The binder, a nanobody, covers two neighbouring parts of a HIT domain-containing protein: an N-terminal loop and strand, and a charged C-terminal helix with its short tail. All structures and outcomes here are computed rather than measured, and real binding may differ.

Target sequence: MEYNKLKIKVFDNWDLFLHENQYPFLGRSYAWARREDARTALDMSRSERDELFEEVIPKWESAIKKLFSNDLSNICSLGNTTTHLHWHLIPRYNNPRSFFGIDFADPNPKGNYSPYPKKDLDESLLFDIRDRINELLS

Starting binder: QVQLQESGGGLVQPGGSLRLSCAASGTILSDYTTGWYRQAPGKERELVASISSRGRIIYAESVEGRFTISRDNVKNTLYLQMNSLKPEDTAMYYCRDMVYDSWGQGTQVTVSS

Computed backbone of the complex, before any changes:
Amino acid sequence: MEYNKLKIKVFDNWDLFLHENQYPFLGRSYAWARREDARTALDMSRSERDELFEEVIPKWESAIKKLFSNDLSNICSLGNTTTHLHWHLIPRYNNPRSFFGIDFADPNPKGNYSPYPKKDLDESLLFDIRDRINELLS
Amino acid sequence: QVQLQESGGGLVQPGGSLRLSCAASGTILSDYTTGWYRQAPGKERELVASISSRGRIIYAESVEGRFTISRDNVKNTLYLQMNSLKPEDTAMYYCRDMVYDSWGQGTQVTVSS
């Protein structure tokens, strides 16, 4: 799947994407810095920091809460594999959520999100999730 | 670069019909959620109807049952069929790409009363 097709919304400094590995964290997304030389969280400009934490993340979290009633969001910048600055936005769930007949069950709701079982999902399901989030951000 | 061009507006009597068109270039309308918005003088721009990549449709309550949004994927064109028009439908109508926040220039609909 091309990552461009999972773009939820473009902001001034960030592109918000739906993560292709939705299982088991329904609504899992990431914010990708638009500045080509962006590398670490410590190098963010004031504009980047303010937009991310005052607009992008709050709007995303509000949409996820409305759609899926998540209990918590993990928000982190790691970068070990992909060095371009990005923030993981991982909804966490104390109890399973059913969507399109699939039970999304957080395997360790009181601990780290990793490791987790993987399940490939249909492209149409991913597009539906992406579009539902976009509608609530617009 | 995304470009959206609305057409089909005009002056119409109450109870009449119009069909708006939005031709798109620089994007594929069927890949994303797109929609129609309107703005009456002195009011904020409001959603009229949207259609998702998979064809899921949302209407504003004020237009449901009277307006129909559709998309022609071959022509890359978004449509709004407006029936049973009322004076309160008078507004500038805009087509919007909701991912990139691209807007057309608008087309005026005036329902005479």

Residues are numbered sequentially along each chain, not by an antibody scheme, and all substitutions are in the binder. At the start, CDR2 lies on the helix, CDR3 runs along the strand, and CDR1 reaches both loop and helix. Each mutant is made from, and compared with, the incumbent, the best design so far.

## Mutant 1: V99T

V99, in CDR3, rests against target K7 and I8 and forms a backbone hydrogen bond with target V10. In summary, V99T is a predicted improvement and is carried forward. Threonine keeps the K7 and V10 contacts but adds none, so the contacts do not explain the gain. A polar side chain of similar shape may better suit this lysine-rich surface.

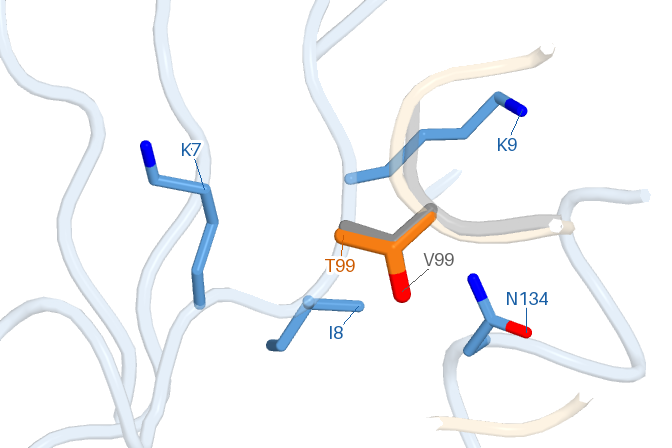
V99T is shown with the old side chain in gray, the new one in orange, and target K7, I8, K9 and N134 in blue. These views use one predicted model apiece and draw its polar contacts as dashes; the text counts only contacts that most of the models share.

## Mutant 2: T33V, S53N, M98K

T33 (CDR1) grazes target D131, N134 and E135. S53 (CDR2) hydrogen-bonds to target R130 and D131, and the backbone of M98 (CDR3) to target K9 and N134. Predicted binding goes up, and all three substitutions are kept.

V33 packs against the residues threonine only grazed. N53 meets target F127 and retains only its backbone bond to D131. K98 adds hydrogen bonds to the backbone of target N134, E135 and L137, plausibly because its positive charge suits the free carbonyls at the helix end. This mutant cannot apportion the credit.

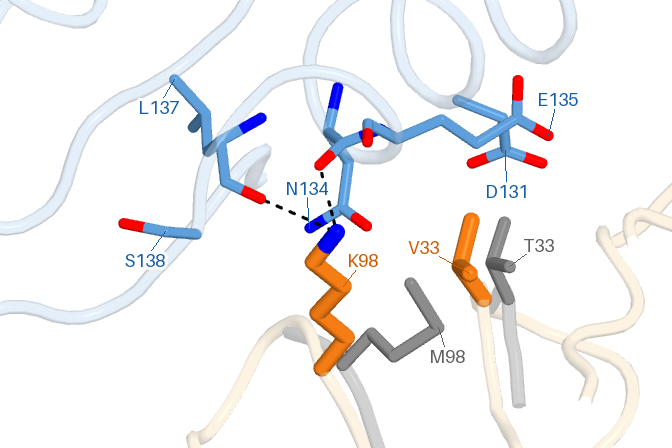
M98K and T33V are shown with target D131, N134, E135, L137 and S138.

## Mutant 3: Y32F

Y32, in CDR1, hydrogen-bonds to the backbone of target N4 and leans on target R130. The modelled affinity comes out ahead, making this the new incumbent. F32 gives up that bond but nestles among target Y3, K5 and R130, while binder Y100 gains contacts with target E2 and Y3. Removing the hydroxyl probably lets the ring settle against the N-terminal loop.

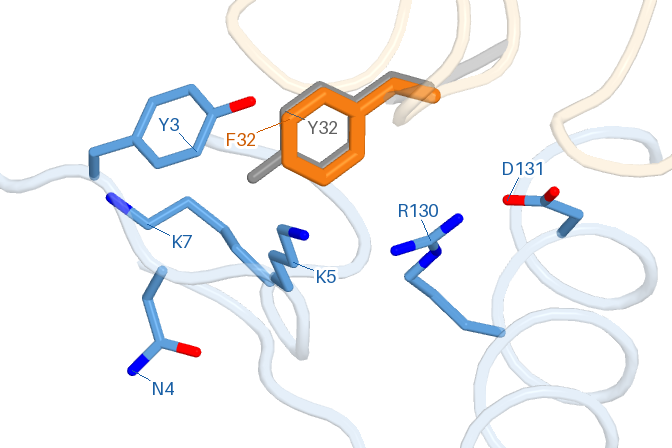
Y32F is shown with target Y3, N4, K5 and R130.

## Mutant 4: I28L, F32H, R56D

In CDR1, I28 brushes target Y3, and F32 contacts target Y3, K5 and R130. R56 (CDR2) forms salt bridges with target D128 and E135. Predicted affinity is sharply lowered, and the incumbent stays. No reliable pose emerges. Aspartate may be repelled by the acidic helix face, and histidine is more polar than phenylalanine, but neither effect is isolated.

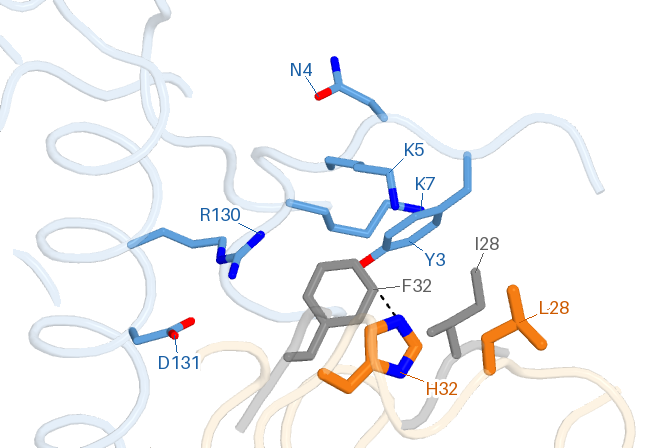
F32H and I28L are shown with target Y3, K5 and R130.

## Mutant 5: T27S, R54L, D101M

T27 (CDR1) scarcely reaches target Y3, R54 (CDR2) lies against target F100 and D128, and D101 (CDR3) pairs with target K9. The mutant is predicted to engage the target far less strongly and is dropped. It cannot be placed with confidence. Losing the K9 salt bridge and losing the arginine beside D128 are both possible causes.

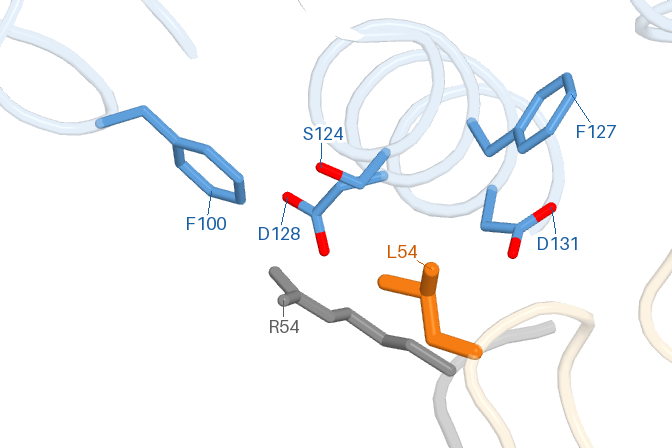
R54L is shown with target F100, F127 and D128.

## Mutant 6: R54Y, R56M, Y100H

Both CDR2 arginines contact target D128, and R56 also pairs with target E135. Y100 (CDR3) hydrogen-bonds to the backbone of target E2 and N4 and touches target Y3 and K7. Computed binding is far inferior to that of the incumbent, which stands. The pose is uncertain, but removing positive charge opposite acidic residues may contribute.

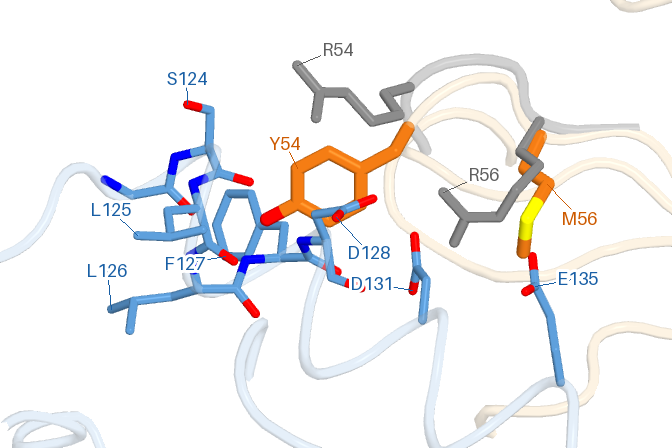
R56M and R54Y are overlaid on the earlier design's pose, with target F127, D128, D131 and E135.

## Mutant 7: D101Y

D101 forms the CDR3 salt bridge with target K9. The prediction amounts to a large setback, and aspartate is retained. No dependable pose is found. Since this substitution stands alone, position 101 evidently matters, probably because tyrosine removes the charge pairing, adds bulk, or both.

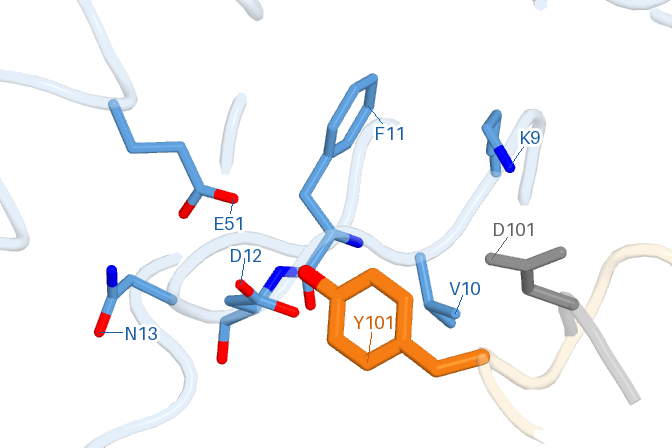
D101Y is overlaid on the earlier design's pose, with target K9, V10, F11 and D12.

## Mutant 8: T27I

T27 sits at the interface edge, in faint contact with target Y3. Predicted binding stays about where it was, and the incumbent is unchanged. Isoleucine packs against Y3, and the backbone of binder I28 gains a hydrogen bond to it. These peripheral contacts apparently add little.

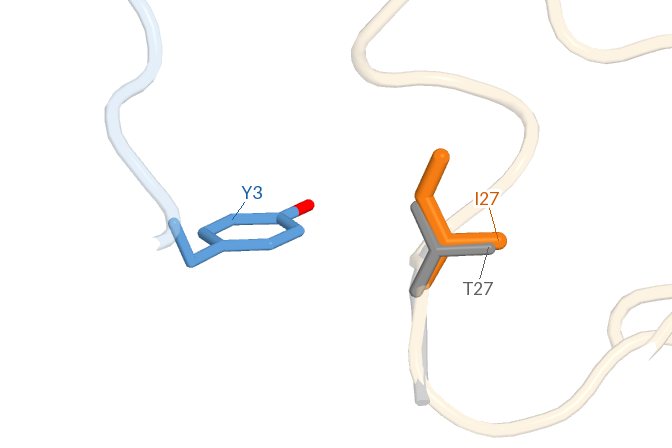
T27I is shown with target Y3.

## Mutant 9: R54W, R56K, I58L

In CDR2, R54 touches target F100 and D128, R56 bridges target D128 and E135, and I58 rests on E135. The modelled affinity comes out far behind, so none is kept.

W54 contacts target F127 and D128 and hydrogen-bonds to target D131, but K56 and L58 make no lasting contact. Binder F32 also shifts off target Y3 and R130. Positive charge alone may not replace arginine's reach and forked tip at position 56, although the other substitutions could be responsible.

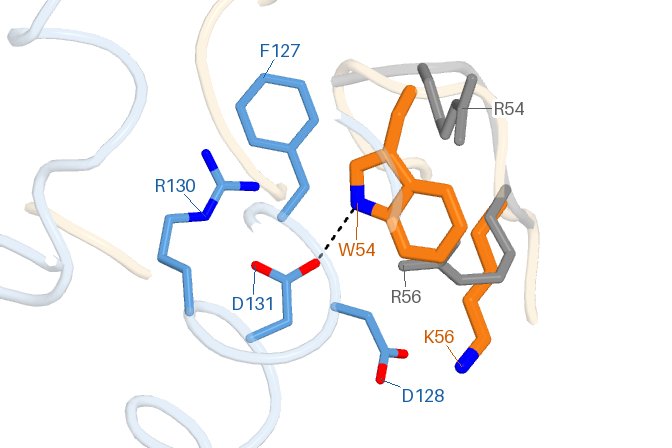
R54W and R56K are shown with target F127, D128, R130 and D131, the old binder overlaid on the new pose.

## Mutant 10: D31E, Y100F, D101E

D31 (CDR1) hydrogen-bonds to target Y3 and, through its backbone, to target R130. Y100 bonds to the backbone of target E2 and N4, and D101 pairs with target K9. Expected affinity is lowered, and the incumbent remains. Both glutamates preserve the aspartates' bonds, whereas the new phenylalanine keeps its packing but loses its hydrogen bonds. The missing hydroxyl is a likely cause, though untested alone.

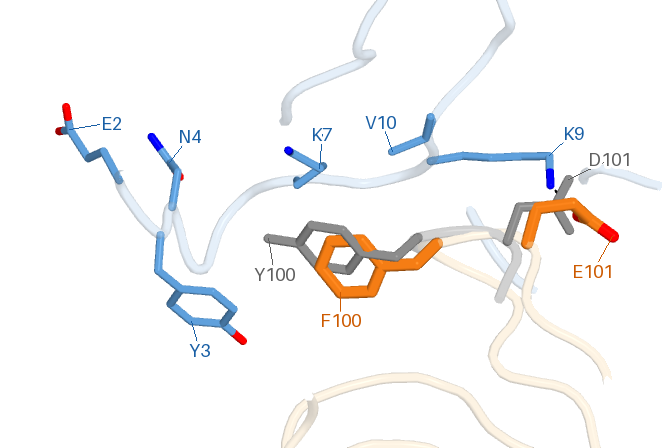
Y100F and D101E are shown with target E2, Y3, N4, K7 and K9.

## Mutant 11: F32L, N53D, Y100V

The rings of binder F32 and Y100 both touch target Y3, while the backbone of N53 bonds to target D131. The mutant is predicted to engage the target much more weakly and is discarded. With no trustworthy pose, the reasons are conjecture: smaller side chains may leave gaps at the loop, and aspartate may repel D131.

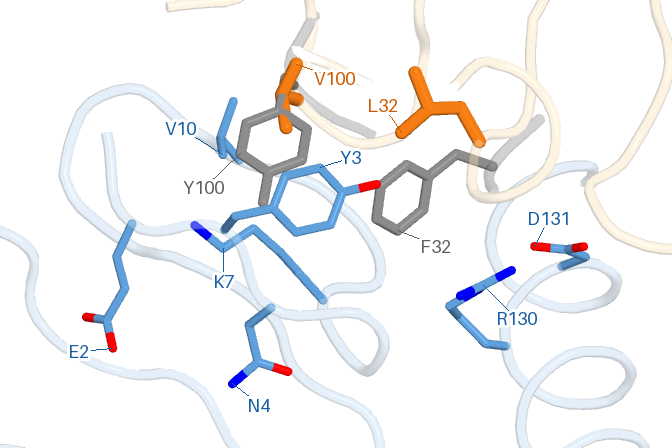
Y100V and F32L are overlaid on the earlier design's pose, with target Y3, N4, K7 and R130.

## Mutant 12: K98G

The K98 side chain hydrogen-bonds to the backbone of target N134, E135 and L137. Computed binding proves far inferior, and lysine stays. Glycine keeps only its backbone bond to N134. This supports a role for lysine in capping the helix, although glycine may also loosen CDR3.

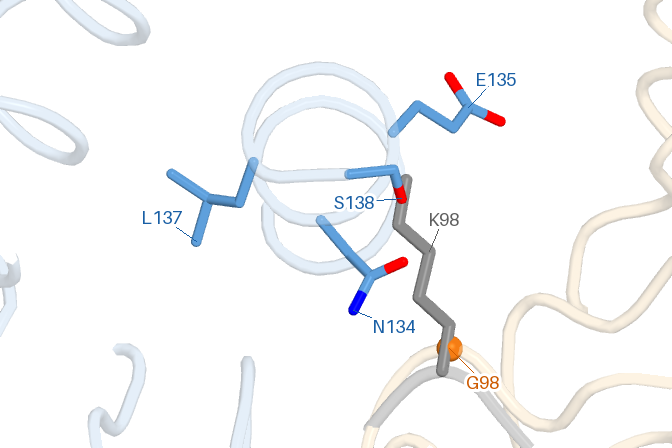
K98G is shown with target N134, E135, L137 and S138.

## Mutant 13: R54Y

R54 lies against target F100 and D128. The predicted result is a setback, and arginine is retained. Tyrosine leaves both partners and touches target S124 instead. A flexible, positive side chain probably suits the surroundings of D128 better than a ring.

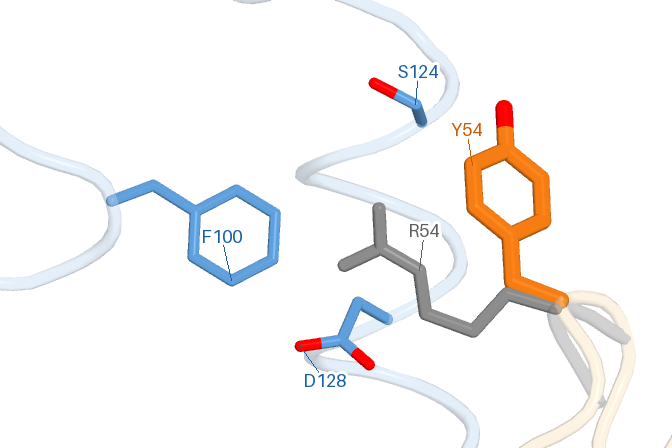
R54Y is shown with target F100, S124 and D128.

## Mutant 14: T27I, I28L, S52Y

T27 and I28 only skim target Y3, whereas S52 (CDR2) sits against target D131. Predicted binding goes down steeply, leaving the incumbent in place. No convincing pose results. T27I alone is about neutral, so suspicion falls on the others, particularly tyrosine, which may crowd the helix.

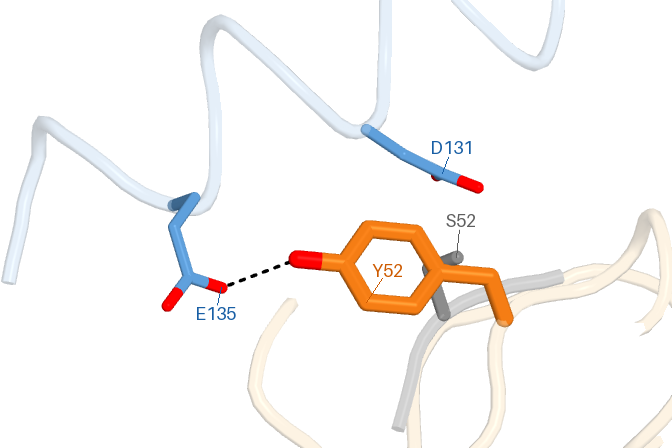
S52Y is shown with target D131 and E135.

## Mutant 15: D31N, F32E, V33K

In CDR1, D31 and F32 both contact target Y3 and R130, and V33 fits against target D131, N134 and E135. The modelled affinity comes out far behind, and the mutant is rejected. Its pose is unresolved, but placing charges at two packed, nonpolar positions is a plausible cause.

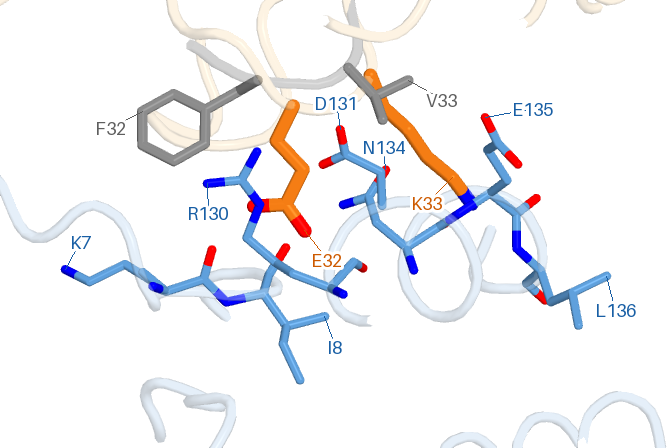
F32E and V33K are overlaid on the earlier design's pose, with target R130, D131, N134 and E135.

## Final design

The best design is mutant 3, carrying Y32F, T33V, S53N, M98K and V99T. It is predicted to bind far better than the starting nanobody, with a confidently modelled interface.

Final binder: QVQLQESGGGLVQPGGSLRLSCAASGTILSDFVTGWYRQAPGKERELVASISNRGRIIYAESVEGRFTISRDNVKNTLYLQMNSLKPEDTAMYYCRDKTYDSWGQGTQVTVSS

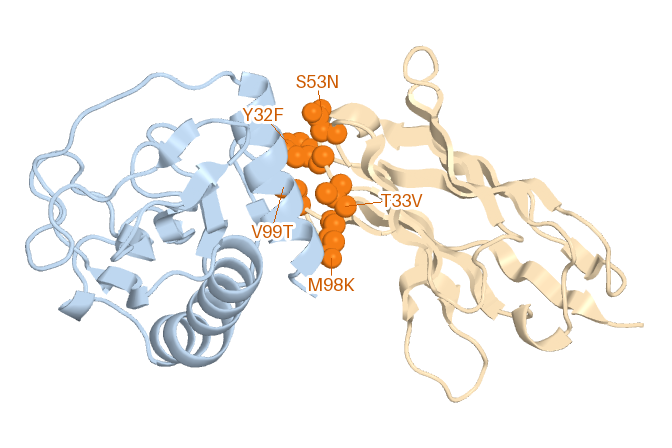
The final complex is shown with the target in pale blue, the binder in pale orange, and the substituted side chains as orange spheres.

## What the target wants

In CDR3, the predictions favor lysine at 98 for the helix end, threonine at 99 along the strand, and an acidic residue at 101 facing target K9. Elsewhere they favor phenylalanine at 32, between loop and helix, and arginine at 54 beside target D128. Single substitutions support each of these choices.

Combined substitutions suggest, less firmly, valine at 33, a small residue at 52, arginine at 56 to bridge target D128 and E135, and tyrosine at 100 to hydrogen-bond to the N-terminal loop. The predictions argue against stripping positive charge from CDR2, putting rings at 52, 54 or 101, charging positions 32 and 33, or removing the side chain at 98.